An aspartate on one of the strands of the target, a cupin domain-containing protein from Actinomycetes, places a negative charge amid the site occupied by a 120-residue nanobody. All structures and outcomes described here are computed, and none comes from experiment.

Target: MDLGVWEMTEGGMYDTEADEVFVVLSGRATVQFLSPGGSVESVQELGPHTLMRLTAGTRTRWDVTQTLRKIYLTAPGG

Starting nanobody: EVQLVESGGGLVQAGGSLRLSCAASGFTFSDNVMYWYRQAPGKEREWVAAISDEGKTFYADSVKGRFTISRDNSKNTVYLQMNSLKPEDTAVYYCNVQLDVDPDRFNSYWGQGTQVTVSS

This is the structural model for those sequences.
């Protein structure tokens, strides 16, 4: 298990996720989960104490409205 | 130029209803997900609802079952029907669109906001 802290200042980005569990320490954001075709399948609000699981290969769209910090756990790549 | 103009805010008693509108221009409205956010005094702006270009709707837990987002692509307008309003819904409500700048990034554009005040 790899453990880390991730931070993103206000802004928007796309990402392709790994298998991950995280808890938000501070900040505000939304995450949109995208289909392979790019359609929005769900939207989740993130704030302090949010616990969430991300599935490897999922395309996401992150809109950070207040600098987001999260502690995450991921499986090692090998 | 992207423009988003909210309207429909006002003063309402708890348990009441309001309908917000957001008129959009300067981008292809029908191709984009539209969002509502709100910000109460002294608090961070928080997401309320979204509606996809295909009409699929999404809601924050705090408003599910009370608020309904909709869109009319012929009028370039997104709506927020707010029912069973509570004092904690008091906030400035903002319309938002998120437009791609390159394959990896997008910018957010905001309206001026419309004040909603819910009194007990």
């Amino acid at each position: 298990m790899d453990l880390g802290v991730w931070e993103m200042t206000e802004g928007g980005m796309y990402d392709t996720e790994a298998d991950e569990v995280f808890v938000v320490l501070s900040g505000r954001a939304t995450v949109q989960f995208l289909s392979p075709g790019g359609s929005v399948e769900s939207v989740q609000e993130l704030g302090p104490h949010t616990l969430m699981r991300l599935t490897a290969g999922t395309r996401t769209r992150w809109d950070v409205t207040q600098t987001l910090r999260k502690i995450y756990l991921t499986a090692p790549g090998g | 130029e992207v423009q988003l103009v909210e309207s429909g805010g006002g003063l309402v008693q708890a348990g009441g209803s309001l309908r917000l509108s957001c008129a959009a221009s300067g981008f292809t409205f029908s191709d984009n997900v539209m969002y509502w956010y709100r910000q109460a005094p002294g608090k961070e702006r928080e997401w309320v609802a979204a509606i996809s270009d295909e009409g699929k709707t999404f809601y924050a837990d705090s408003v599910k079952g009370r608020f309904t987002i909709s869109r009319d692509n012929s009028k370039n307008t997104v709506y927020l029907q707010m029912n069973s309003l509570k004092p904690e819904d008091t906030a400035v409500y903002y319309c938002n669109v998120q437009l791609d700048v390159d394959p990896d990034r997008f910018n957010s554009y905001w309206g001026q906001g419309t004040q909603v005040t819910v009194s007990s």

Both chains are numbered sequentially, without an antibody numbering scheme. The aspartate is target D63, initially contacted by binder Y37, Q98 and F106. Each mutant is compared with its parent, the best design up to that point.

The S108D mutant is predicted to perform far worse than the parent. Binder S108, in CDR3, only grazes target D63, and the mutant has no reliable pose. Repulsion between neighboring carboxylates is a plausible cause.

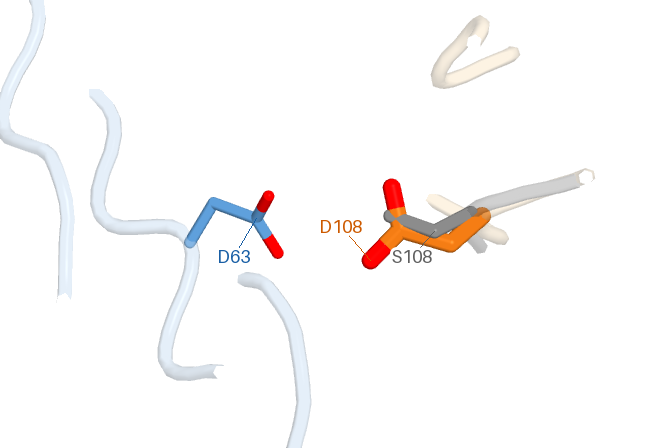
S108D overlaid on the parent pose near target D63, with the old side chain gray, the new one orange and target residues blue. Only one of the repeated predictions is pictured each time, with dashes for its possible hydrogen bonds; some don't hold up in repeat predictions, and the text doesn't count them.

Predicted affinity after Y35V and F58Y is greatly reduced. In the parent, Y35 in CDR1 hydrogen-bonds to and packs against target Q32, while F58 in CDR2 lies along target V40, E41, S42 and V43. The mutant cannot be placed with confidence, and either the smaller valine or the added hydroxyl could be responsible.

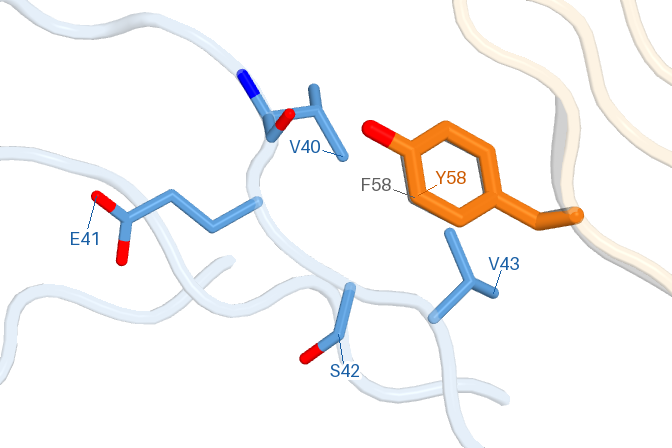
F58Y overlaid on the parent pose beside target V40, E41, S42 and V43.

With Y35I and T57Q, the modelled grip on the target tightens. Isoleucine gives up the hydrogen bond to target Q32 and keeps only a faint contact, while position 57 in CDR2 makes no lasting contact before or after. Binder F106 gains a backbone-to-backbone hydrogen bond with target G12, which may contribute, although neither substitution can be credited alone. This mutant becomes the parent.

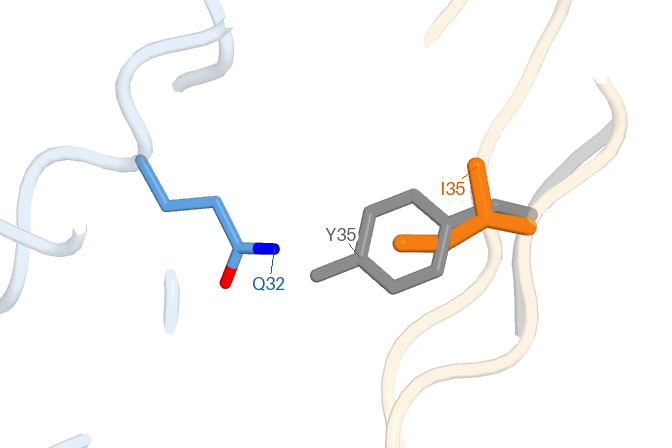
Y35I beside target Q32.

The P103I/F106W mutant is expected to bind far more weakly. Both positions are in CDR3, where P103 brushes target Y14 and R59, and F106 packs against target G12, M13, Y14 and R61 through D63. No dependable pose emerges. Tryptophan may be too large for this closely fitted spot, or losing the proline may alter the loop.

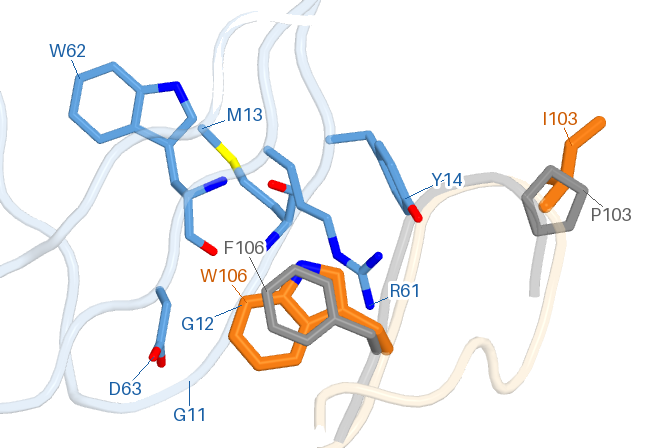
F106W and P103I near target G11 through Y14 and R61 through D63.

The computed effect of Q98F on binding is strongly detrimental. Binder Q98, in CDR3, hydrogen-bonds to target Q32, R61 and D63, and its backbone also bonds to R61. A phenyl ring cannot replace the side-chain bonds, which probably explains why the mutant has no well-defined pose.

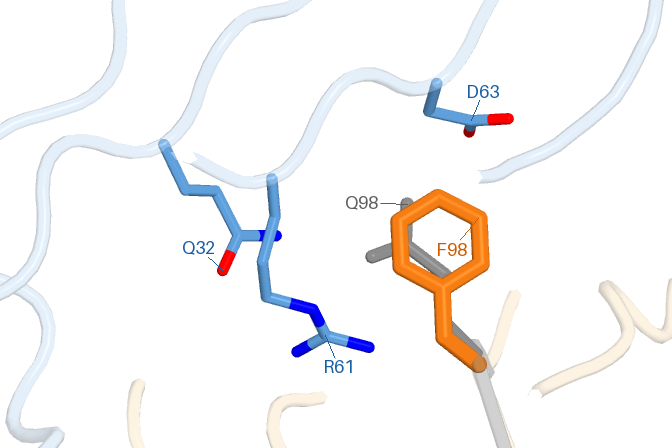
Q98F overlaid on the parent pose near target Q32, R61 and D63.

In a word, the prediction for S108R is neutral. In this parent, S108 hydrogen-bonds to target D63. Arginine forms a salt bridge there, packs against target G11 and D63 and bonds to the backbone of V64, but binder Y37 loses a hydrogen bond to target T30. That loss, or the cost of ordering a long charged side chain, may cancel the gains. The parent is retained.

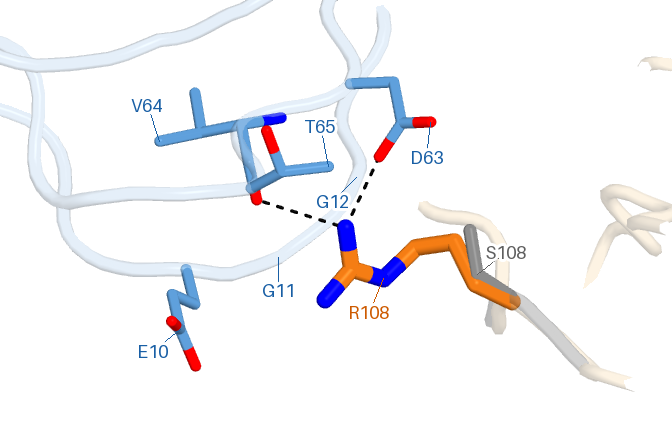
S108R near target G11, D63 and V64.

The I35Y/L99A mutant is predicted to perform better than the parent. Where isoleucine scarcely reaches target Q32, the restored tyrosine hydrogen-bonds to target T30, Q32 and D63 and packs against T30 and D63. Position 99 in CDR3 has no steady contact as either residue.

The pose also shifts. Binder V33 now packs against target Q32, S52 against V40 and Q98 against G11, while hydrogen bonds from binder Y37 to T30, E44 to Q66 and Q98 to Q32 disappear. The starting design has the same tyrosine with a narrower set of contacts, so L99A or the inherited T57Q may help indirectly. Both new substitutions are carried forward.

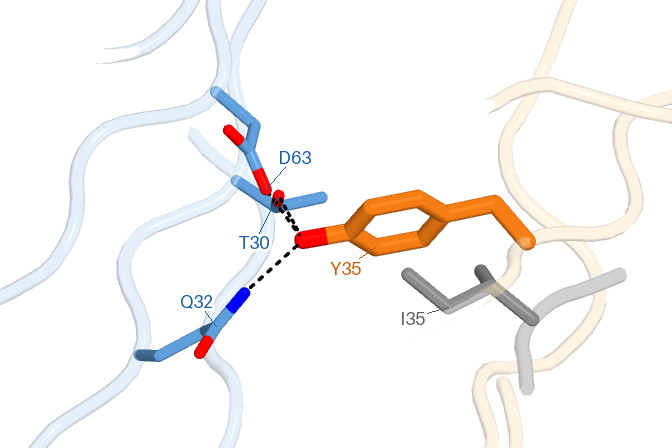
I35Y beside target T30, Q32 and D63.

After F58M and S108A, computed affinity falls sharply. Methionine still packs against target S42 and V43 but no longer covers V40 and E41. Binder S108 hydrogen-bonds to target E10 in the shifted pose, and alanine preserves only the packing. Binder R105 also loses hydrogen bonds to target T9 and the E10 backbone, although K56 gains packing against E41. With losses in both CDR2 and CDR3, either substitution may account for the decline.

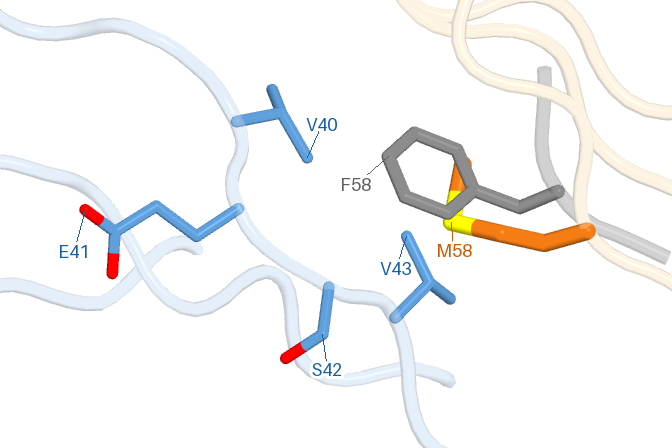
F58M beside target V40, E41, S42 and V43.

The predicted grip of the S52R/K56S mutant loosens greatly. In the parent's CDR2, S52 rests against target V40, and K56 lightly touches V40 and E41. The mutant has no reliable pose. Arginine may crowd a space suited to serine, and the loss of a positive charge near E41 could also matter.

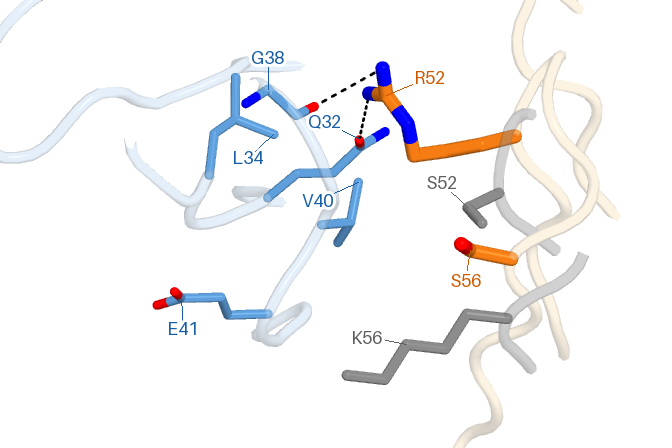
S52R and K56S near target Q32, L34, G38, V40 and E41.

The K56Y mutant is expected to bind much more weakly. It cannot be placed with confidence, and the lysine's faint contacts with target V40 and E41 do not explain so large a change. A long, flexible, positive side chain may suit the neighborhood of E41, which would also fit the result involving K56S.

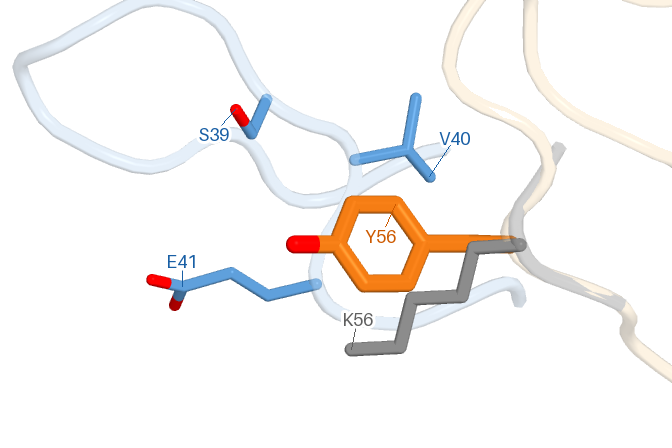
K56Y overlaid on the parent pose near target S39, V40 and E41.

The computed effect of Q98F on the present parent is strongly favorable. Here binder Q98 packs against target G11 and D63 and bonds to R61 through its backbone, without its earlier side-chain hydrogen bonds. Phenylalanine keeps these contacts and extends the packing to target V64 and T65. The reversal from the earlier Q98F result probably follows from the pose that comes with I35Y and L99A: glutamine has little polar work left to do, and a ring covers more surface. This mutant becomes the parent.

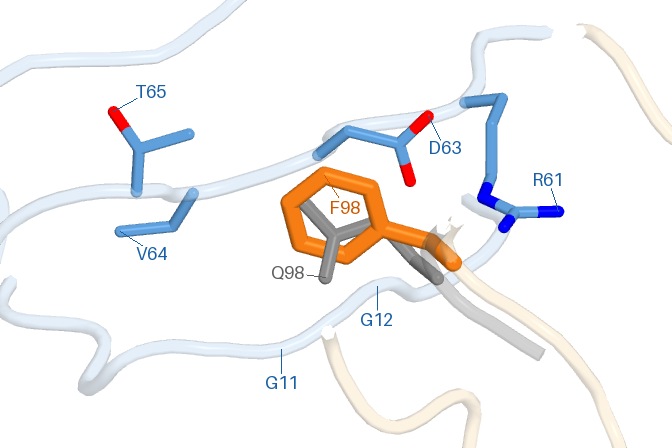
Q98F beside target G11, R61, D63, V64 and T65.

The prediction for Y35K with S52N is, in short, far worse. Lysine keeps a hydrogen bond to target T30 and forms a salt bridge with D63, but loses the tyrosine's packing and its bond to Q32. Asparagine retains the packing against target V40 and adds a bond to its backbone. The new polar contacts apparently do not make up for the ring, though a cost from S52N cannot be excluded.

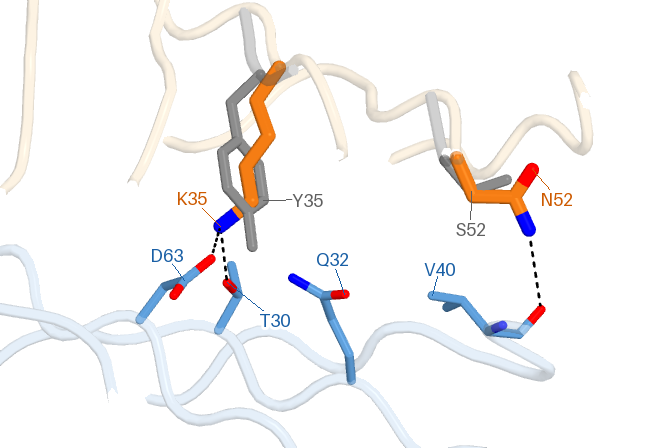
Y35K and S52N near target T30, Q32, V40 and D63.

The Y35M/F58L mutant is predicted to perform far worse than the parent. No dependable pose is found. Methionine lacks the hydroxyl with which binder Y35 engages target T30, Q32 and D63, and leucine offers less flat surface to target V40 through V43. Their separate effects are unresolved.

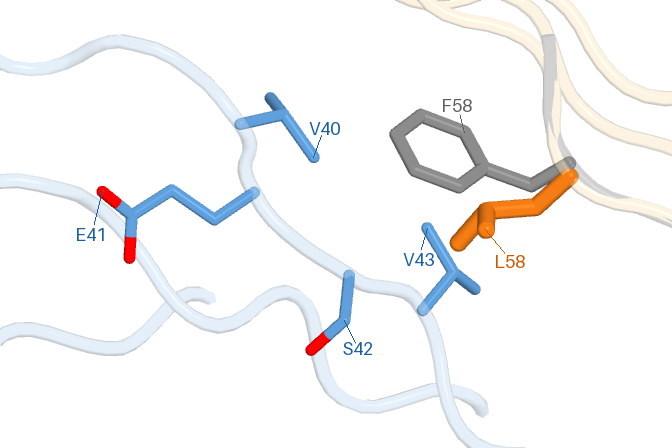
F58L overlaid on the parent pose beside target V40, E41, S42 and V43.

Modelled affinity after F98K is greatly reduced. Lysine forms a salt bridge with target D63 and packs against R61 and D63, but gives up the ring's contacts with G11, V64 and T65 and the backbone bond to R61. The pose shifts, separating binder Y35 from target T30 and V33 from Q32. Binder Y35 gains packing against Q32, Y37 a hydrogen bond to D63 and E44 packing against Q66. In this setting, broad packing at position 98 appears more valuable than charge pairing.

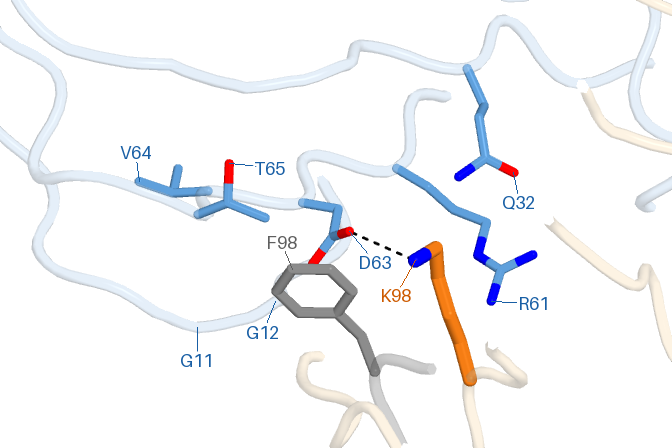
F98K near target G11, R61, D63, V64 and T65.

With Y35D and F58W, the expected grip loosens markedly. The mutant has no well-defined pose. Aspartate replaces the tyrosine's ring and hydroxyl with a negative charge near target D63, and tryptophan may be too bulky where phenylalanine lies along target V40 through V43. Either could suffice.

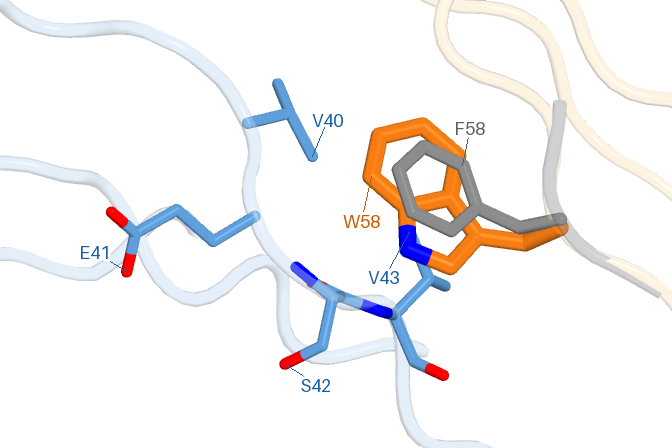
F58W overlaid on the parent pose beside target V40, E41, S42 and V43.

The Y35T mutant is predicted to bind more weakly. Threonine retains a hydroxyl but makes no lasting target contact, so the bonds to target T30, Q32 and D63 and the associated packing are lost. This single substitution suggests that the tyrosine's reach matters in the current pose, even though an earlier design improves while carrying isoleucine here.

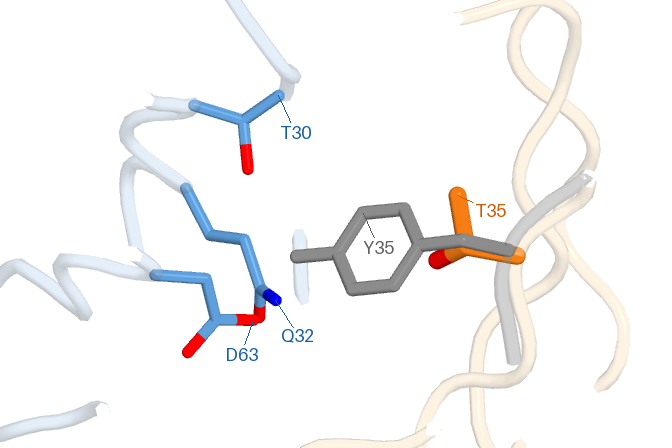
Y35T near target T30, Q32 and D63.

The best design overall carries T57Q, Q98F and L99A, with Y35 restored. It is predicted to bind far better than the starting nanobody, and its interface is modelled with confidence.

Final nanobody: EVQLVESGGGLVQAGGSLRLSCAASGFTFSDNVMYWYRQAPGKEREWVAAISDEGKQFYADSVKGRFTISRDNSKNTVYLQMNSLKPEDTAVYYCNVFADVDPDRFNSYWGQGTQVTVSS

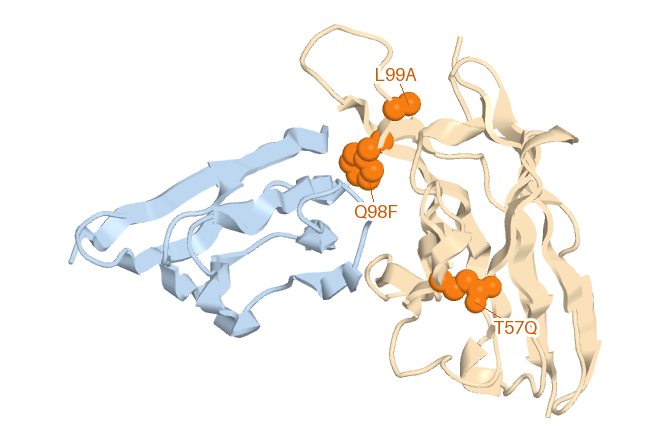
The final complex, with the target pale blue, the binder pale orange and side chains that differ from the start as orange spheres.

The predictions favor a binder that meets this target's strands with aromatic side chains. Tyrosine at binder position 35 reaches target T30, Q32 and D63. Phenylalanine at 98 covers G11 and D63 through T65, but is favored only in the shifted pose that accompanies Y35 and A99. Binder F58 lies along target V40 through V43, and F106 packs against G12, Y14 and R61. Both are best retained, although each is only ever replaced alongside another substitution. Framework W47 adds packing against target T30, V43 and E45.

Around these rings, the favored design keeps a small serine at 52, a lysine at 56 bonded to the target V40 backbone, and a salt bridge from binder E44 to target R28. Binder R105, S108 and W110 supply hydrogen bonds to target E10. The predictions argue against acidic residues near target D63, a short side chain at 35 in the final pose and tyrosine at 56. They also discourage trading a ring for a salt bridge to D63, since none of the mutants that introduce such a bridge improves on its parent.